# Side-chain swaps in a nanobody against a bacterial DUF3892 protein

This site on a bacterial DUF3892 domain-containing protein poses a mixed chemical problem. A binder must satisfy the backbone hydrogen bonds of a strand while covering loops that carry both nonpolar and acidic side chains.

Target: MADRPVRQTGKDRDGDITSLADEGQRWSPIPKWRAIQDIENGSHTYYVPWLSGRTEIRVITTATGAKHLRTDRDATTRNNLEDLPNP

Starting nanobody: QVQLQESGGGLVQAGGSLKLSCTASGLTFSRNNMGWFRQIARKKREFVASISSSGGTTNYLDSVKGRFIISRDDAKNTLYLQMNSLKPEDTAVYYCAAESVTRSGGFWSLRLYWGQGTQVTVSS

Computed backbone of the complex, before any changes:
Amino acid sequence: MADRPVRQTGKDRDGDITSLADEGQRWSPIPKWRAIQDIENGSHTYYVPWLSGRTEIRVITTATGAKHLRTDRDATTRNNLEDLPNP
Amino acid sequence: QVQLQESGGGLVQAGGSLKLSCTASGLTFSRNNMGWFRQIARKKREFVASISSSGGTTNYLDSVKGRFIISRDDAKNTLYLQMNSLKPEDTAVYYCAAESVTRSGGFWSLRLYWGQGTQVTVSS
Repeated sequence: MADRPVRQTGKDRDGDITSLADEGQRWSPIPKWRAIQDIENGSHTYYVPWLSGRTEIRVITTATGAKHLRTDRDATTRNNLEDLPNP
Repeated sequence: QVQLQESGGGLVQAGGSLKLSCTASGLTFSRNNMGWFRQIARKKREFVASISSSGGTTNYLDSVKGRFIISRDDAKNTLYLQMNSLKPEDTAVYYCAAESVTRSGGFWSLRLYWGQGTQVTVSS
């Protein structure tokens, strides 16, 4: 039960993910801090099932030590500018 | 109510060509990324091709690159897949898909819509 498709997210005004969800699933919704814990301890993976290809949700640690969730298509701390809609 | 309806499937000999169409209703077609998937019996649905809402970005399964061409006609709410140099391995049910994203406040959601499928059979 490692892979969790994410079809909804909460976002703050800076565009950072605050929660992950997949309507109808027992694990959903889940706050950001729990998703980070799941990813870092290897309990679950989270991904966005885009039509053109899934993107993994990863934990990014900023220079100040703050942790954020980002998609796999953005290997940096910035959102990708490609076809995908801005979450 | 979103509806996607595929057409243009059929039986064709290896080396032949087919052009699939998918007409869409119940959505703002020009705002949707679109794609084609296929399913061979007893296997998982496989990505074939996608095209962005702007039409500027296309992606293809490696095994169909150079043989299949995805296109869209926003005026007709229609997605196309031109399939050339067909092989028996291309035999599958082909599905049209539309990607819809909605945003409300600080929340967004992704939904995929699927057509009913059209059978493509390539004989050797």

Every structure and outcome here is computed, and none is measured. Numbering is sequential along each chain, and residues are the nanobody's unless marked as the target's.

Initially, Trp108 and Leu110 in CDR3, the third binding loop, form backbone hydrogen bonds with target Thr9 and Arg7, respectively. Phe37, Glu99 and Leu112 gather around target Leu51. Each trial modifies the best design so far, called the parent.

## Trial 1

Asparagine 33 to alanine, in CDR1, accompanies arginine 103 to serine, in CDR3. Asn33 grazes target Leu51, and Arg103 grazes target Asn86 and Pro87. Predicted affinity rises, and both swaps are kept. Ala33 still grazes target Leu51 and Ser103 has no steady contact, but Phe47 now meets target Ser52, and Trp108 meets target Arg7 and Gln8. Smaller side chains may let the others settle closer.

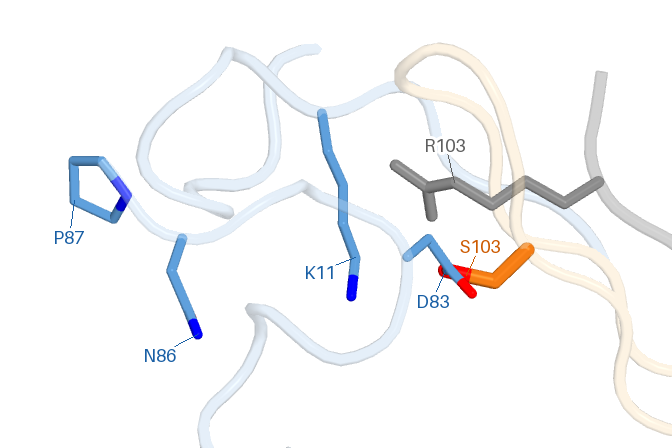
Arginine 103 to serine near target Asn86 and Pro87, with the old side chain gray, the new one orange and target residues blue. Each close-up shows one of several predicted models, with close polar atoms joined by dashes; the discussion ignores those that don't recur across predictions.

## Trial 2

Serine 50 to glutamine, in CDR2, is paired with leucine 110 to valine. Ser50 touches target Ser52, while Leu110 rests against target Pro49 and Trp50. The variant scores far below the parent and has no reliable pose. Valine may be too short for this nonpolar patch, though glutamine could also be responsible.

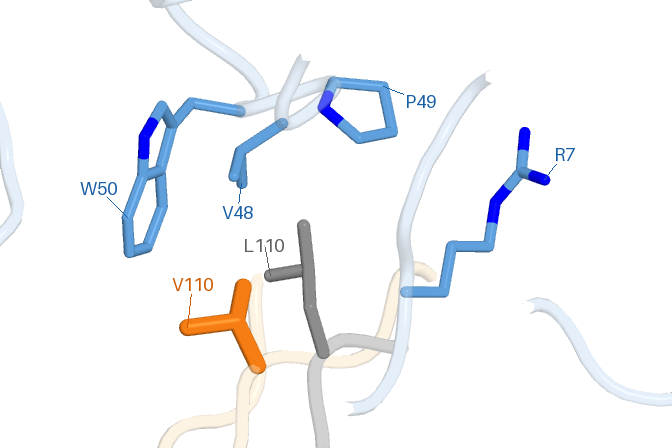
Leucine 110 to valine, overlaid on the parent's pose beside target Pro49 and Trp50.

## Trial 3

The swaps are glycine 35 to phenylalanine, in CDR1, and leucine 110 to lysine. Gly35 brushes target Leu51, and Leu110 covers target Pro49 and Trp50. Predicted affinity falls sharply. No convincing complex forms, which could reflect the added bulk, the added charge or both.

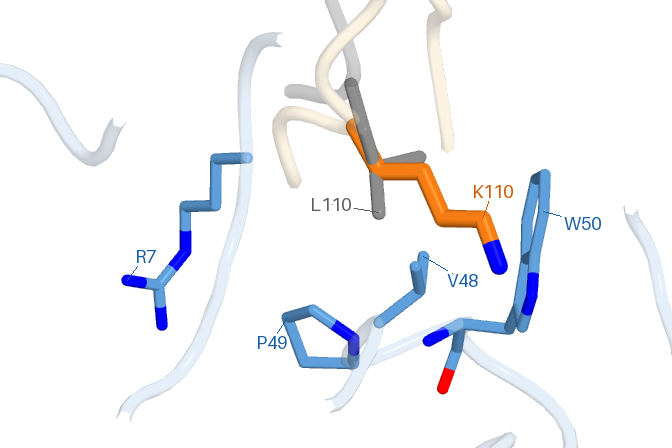
Leucine 110 to lysine, overlaid on the parent's pose beside target Pro49 and Trp50.

## Trial 4

Phenylalanine 107 to tyrosine comes with tryptophan 108 to phenylalanine. In CDR3, Phe107 touches target Gln8, while Trp108 lies against target Arg7, Gln8 and Trp50. The pair is expected to hurt greatly, and the pose becomes uncertain. A smaller ring at 108 may cover too little, but neither swap is isolated.

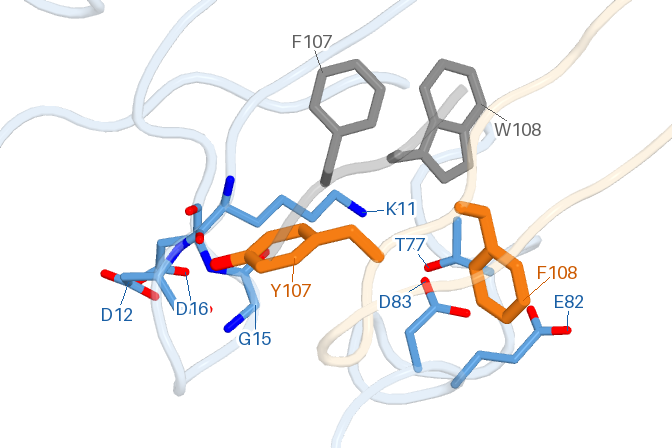
Phenylalanine 107 to tyrosine and tryptophan 108 to phenylalanine, overlaid on the parent's pose with target Lys11, Asp12 and Glu82.

## Trial 5

Leucine 110 to lysine is tried alone, again at the contact with target Pro49 and Trp50. Predicted affinity falls steeply, with no dependable pose. This swap is therefore sufficient for a large loss, probably because a charged group is costly to bury against nonpolar rings.

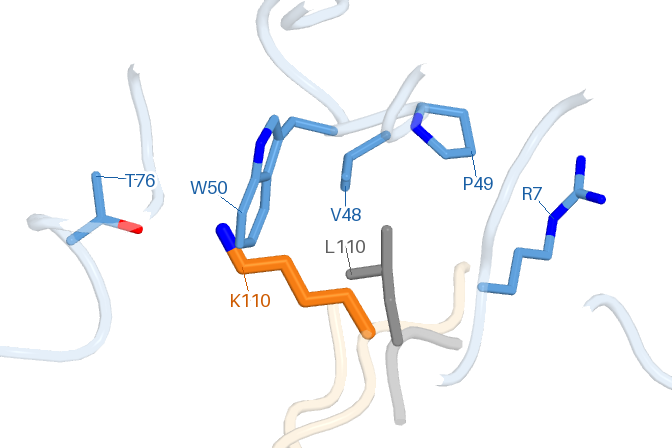
Leucine 110 to lysine, overlaid on the parent's pose with target Arg7, Pro49 and Trp50.

## Trial 6

This trial combines glycine 35 to glutamine, leucine 110 to histidine and leucine 112 to arginine. Gly35 skims target Leu51, Leu112 presses against it, and Leu110 covers target Pro49 and Trp50. The design scores far below the parent and cannot be placed with confidence. Polar replacements plausibly suit this greasy stretch poorly, though their separate effects are unknown.

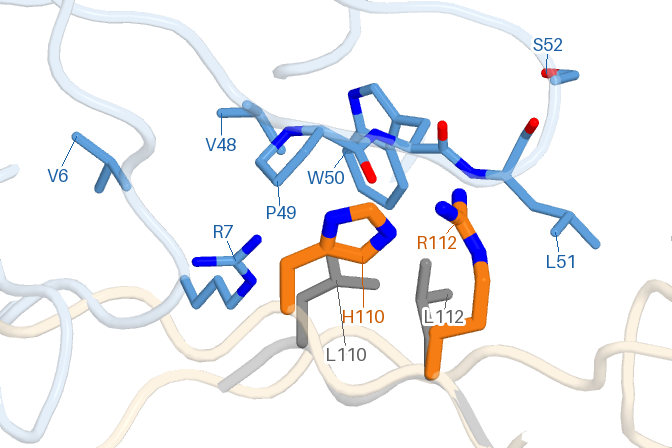
Leucine 110 to histidine and leucine 112 to arginine, overlaid on the parent's pose near target Pro49, Trp50 and Leu51.

## Trial 7

Glycine 35 to tyrosine adds a ring where the parent only brushes target Leu51. The swap is expected to hurt badly, and no trustworthy pose emerges. With this parent's surrounding side chains, the ring may lack room.

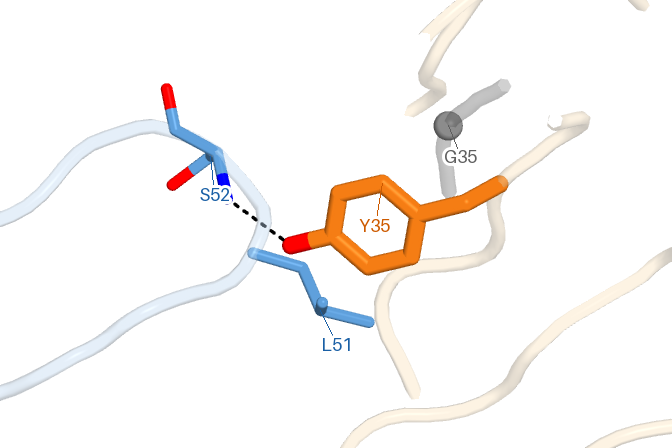
Glycine 35 to tyrosine near target Leu51 and Ser52.

## Trial 8

Serine 50 to leucine alters a contact with target Ser52. Predicted affinity is essentially unchanged, so the parent stays. In a shifted pose, Leu50 touches target Leu51 and Ser52, and Ala97 and Trp114 reach target Leu51, while Phe47 leaves target Ser52. The gains and losses may cancel.

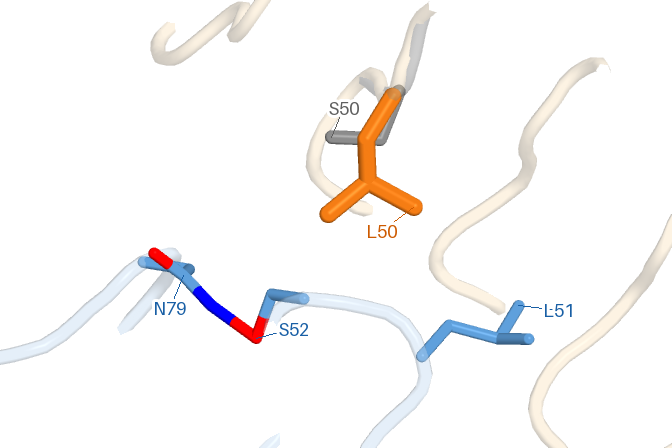
Serine 50 to leucine near target Leu51 and Ser52, with the parent overlaid on the new pose.

## Trial 9

Asparagine 32 to aspartate and alanine 33 to asparagine, both in CDR1, join serine 103 to tyrosine. Ala33 grazes target Leu51, and the other two lack steady contacts. The variant scores far below the parent, without a credible pose. Such sparse contacts do not explain the loss.

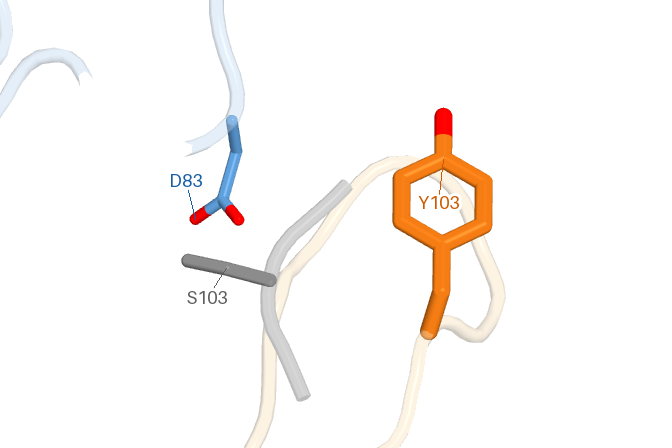
Serine 103 to tyrosine, overlaid on the parent's pose near target Asp83.

## Trial 10

Glycine 35 to tyrosine returns with serine 103 to isoleucine and leucine 112 to histidine. Gly35 brushes target Leu51, Leu112 rests on it, and Ser103 has no steady partner. Predicted affinity rises, and all three swaps carry forward.

The pose shifts, placing Tyr35, His112 and Trp114 against target Leu51. Ile103 reaches target Leu84, Val101 meets target Trp50, and Trp108 meets target Val48. Because Tyr35 alone is strongly disfavored, its companions probably permit an arrangement that accommodates the ring.

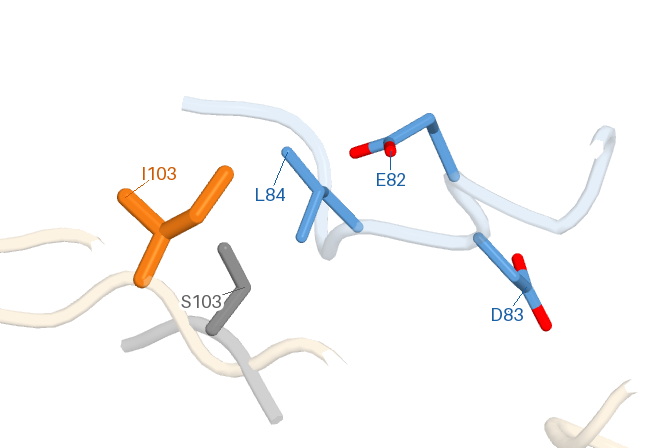
Serine 103 to isoleucine near target Glu82, Asp83 and Leu84.

## Trial 11

Alanine 97 to glycine and phenylalanine 107 to threonine both shrink CDR3 residues. Ala97 skims target Leu51, and Phe107 lies along target Gln8, Thr9 and Gly10. The design scores level with the parent and is not kept. Gly97 has no steady contact, Thr107 only brushes the strand, and Trp108 gains target Lys11. The ring at 107 appears dispensable.

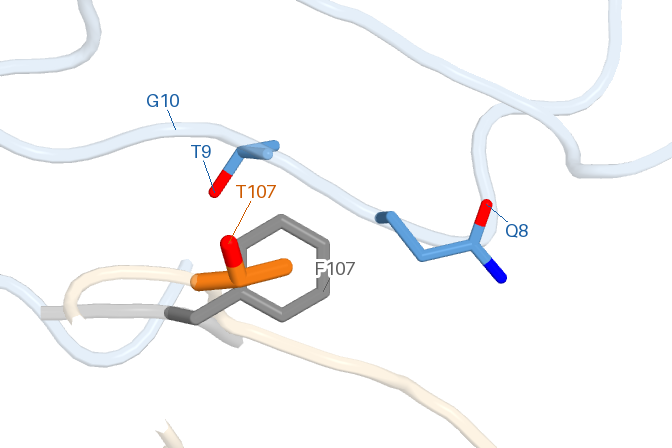
Phenylalanine 107 to threonine beside target Gln8, Thr9 and Gly10.

## Trial 12

Tryptophan 108 to phenylalanine is paired with histidine 112 to tyrosine. Trp108 touches target Arg7, Gln8, Val48 and Trp50, and His112 touches target Leu51. Predicted affinity falls sharply.

Phe108 keeps the backbone bond to target Thr9 but trades tryptophan's packing for target Lys11. Tyr112 contacts target Pro49 and Leu51, hydrogen bonding to the proline's backbone. Val101 leaves target Trp50, and Gly106 loses its backbone bond to target Lys11. Losing the broad indole is a plausible cause, although Tyr112 may contribute.

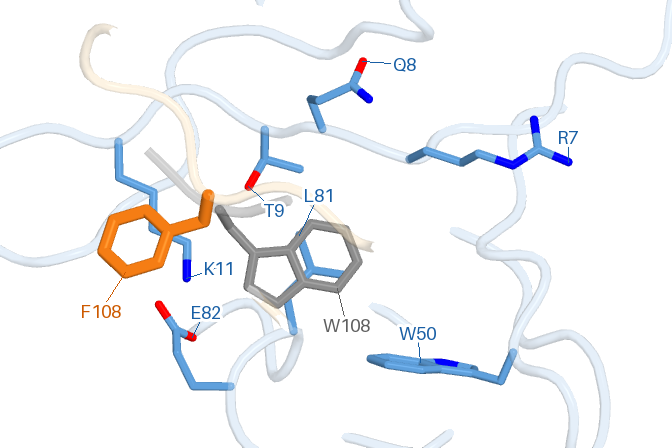
Tryptophan 108 to phenylalanine among target Arg7, Gln8, Thr9, Lys11 and Trp50.

## Trial 13

The swaps are alanine 97 to isoleucine, glutamate 99 to isoleucine and tryptophan 108 to tyrosine. Ala97 grazes target Leu51, Glu99 hydrogen bonds to that residue's backbone, and Trp108 spans the target's strand and Trp50. Together they are expected to hurt severely, and the pose is unresolved. Isoleucine's side chain cannot hydrogen bond and tyrosine is smaller than tryptophan, so several causes are possible.

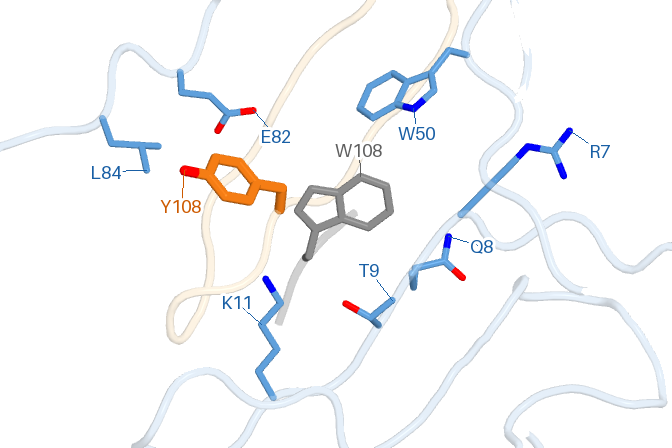
Tryptophan 108 to tyrosine, overlaid on the parent's pose near target Arg7, Gln8 and Trp50.

## Trial 14

Phenylalanine 107 to isoleucine replaces the ring lying along target Gln8, Thr9 and Gly10. Predicted affinity rises greatly, making this the parent. Ile107 touches the same residues only lightly, and Trp108 gains target Lys11. Branching near the backbone may favor an extended conformation suited to strand pairing. However, the threonine variant shares that branching and the new contact without improving, so contacts alone do not explain the gain.

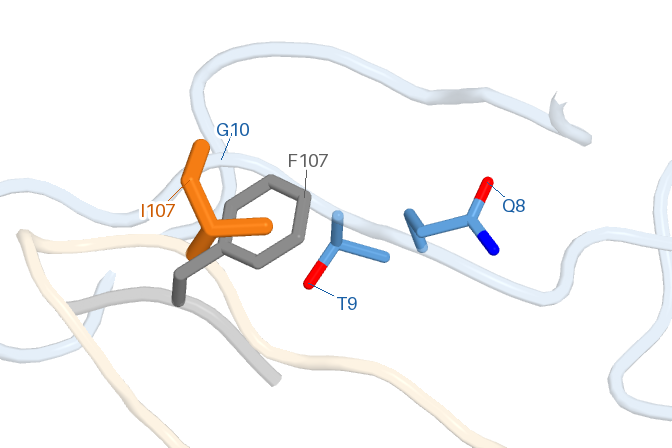
Phenylalanine 107 to isoleucine beside target Gln8, Thr9 and Gly10.

## Trial 15

Glutamate 99 to glutamine accompanies isoleucine 103 to phenylalanine and leucine 110 to serine. Glu99 engages target Trp50 and Leu51, Ile103 skims target Pro85, and Leu110 covers target Arg7, Pro49 and Trp50. The variant scores far below the parent and lacks a reliable pose. Lost nonpolar packing at 110 would fit the earlier results, but the other swaps may matter too.

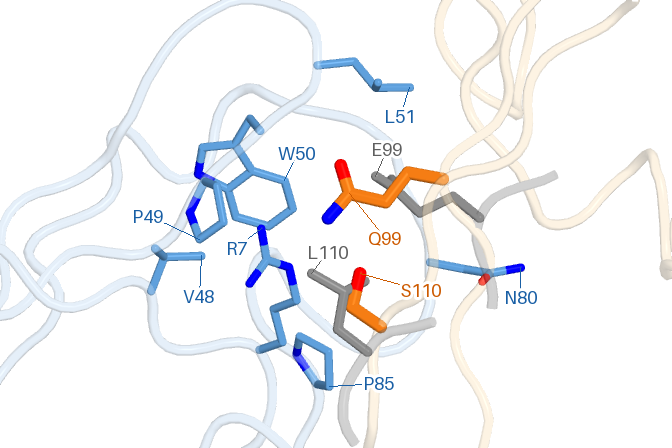
Glutamate 99 to glutamine and leucine 110 to serine near target Arg7, Pro49, Trp50 and Leu51.

## Trial 16

Serine 50 to leucine returns alongside glycine 106 to asparagine, in CDR3. Ser50 now has no steady contact, while Gly106 pairs with the backbone of target Lys11. The swaps are expected to help, and both are kept.

Asn106 preserves the backbone bond, and Leu50 meets target Leu81. Ala33 reaches target Glu82, and Tyr35 hydrogen bonds to that glutamate and to the backbone of target Ser52, while Trp108 leaves target Lys11. Leucine, neutral earlier, may benefit from its different nonpolar partner, though Asn106 could share the credit.

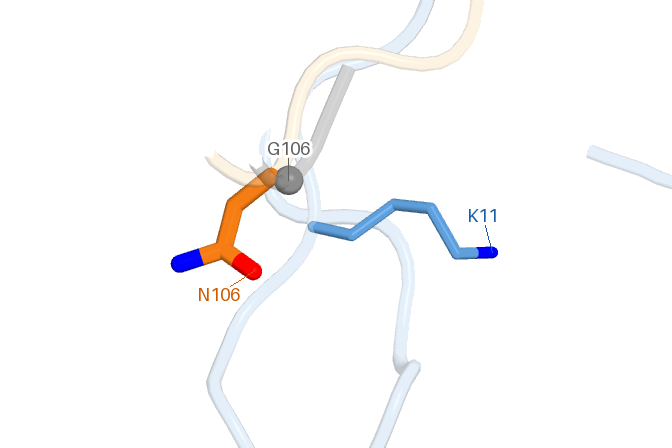
Glycine 106 to asparagine beside target Lys11.

## Trial 17

Serine 52 to tryptophan changes a CDR2 residue that touches target Glu82 and hydrogen bonds to target Asp83. Predicted affinity falls steeply. The pose shifts, with Trp52 against target Arg78 and Asn79. Ala33's packing and Tyr35's hydrogen bond with target Glu82 disappear, as does Leu50's contact with target Leu81. The indole probably cannot fit where the small hydroxyl sits.

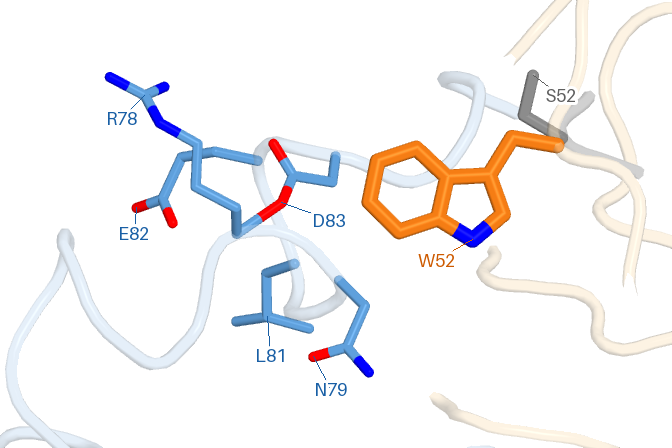
Serine 52 to tryptophan near target Arg78, Asn79, Glu82 and Asp83.

## Trial 18

Leucine 50 to arginine comes with asparagine 106 to aspartate. Leu50 rests on target Leu81, and Asn106 pairs with the backbone of target Lys11. The design scores below the parent. Asp106 retains that bond, but the pose shifts and Arg50 merely grazes target Ser52. Target Glu82 loses its packing with the nanobody's Ala33 and Ser52 and its bond to Tyr35. Charge at a nonpolar contact is a plausible cause, although neither swap is isolated.

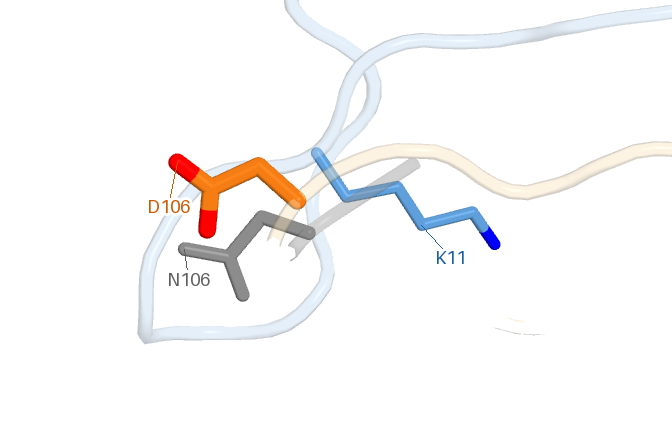
Asparagine 106 to aspartate beside target Lys11.

## What this target wants from a binder

The best design comes from trial 16, with predicted affinity far above the start and a confidently modelled interface. It carries Ala33, Tyr35, Leu50, Ile103, Asn106, Ile107 and His112.

Final nanobody: QVQLQESGGGLVQAGGSLKLSCTASGLTFSRNAMYWFRQIARKKREFVALISSSGGTTNYLDSVKGRFIISRDDAKNTLYLQMNSLKPEDTAVYYCAAESVTISGNIWSLRHYWGQGTQVTVSS

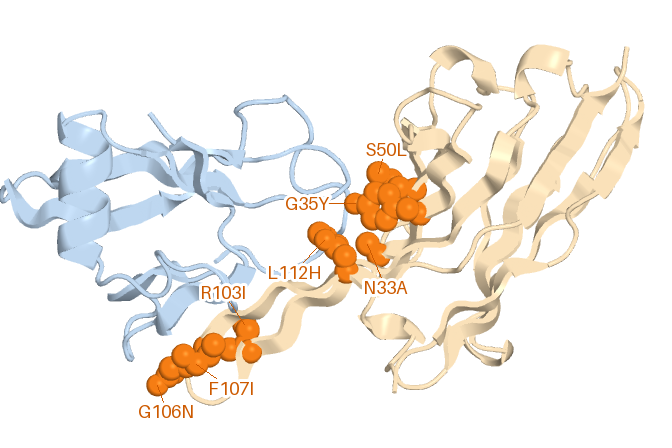
The final complex, with the target pale blue, the nanobody pale orange and side chains that differ from the start as orange spheres.

The predictions favor a CDR3 whose backbone at 106, 108 and 110 pairs with target Lys11, Thr9 and Arg7. They favor a broad tryptophan at 108, a nonpolar leucine at 110 against target Pro49 and Trp50, and isoleucine over phenylalanine at 107.

Around target Leu51, the favored arrangement combines the rings of Tyr35, Phe37, His112 and Trp114 with a hydrogen bond from Glu99. Along the target loop from Leu81 to Pro85, nonpolar Ala33, Leu50, Val101 and Ile103 supply packing, while the nanobody's small Ser52 and Ser54 hydrogen bond to target Asp83.

The predictions argue most directly against lysine at 110, tryptophan at 52 and tyrosine at 35 without its accompanying swaps. Less certainly, because the evidence comes from combined swaps, they disfavor smaller rings at 108, shorter or polar residues at 110, arginine at 50 and replacing Glu99.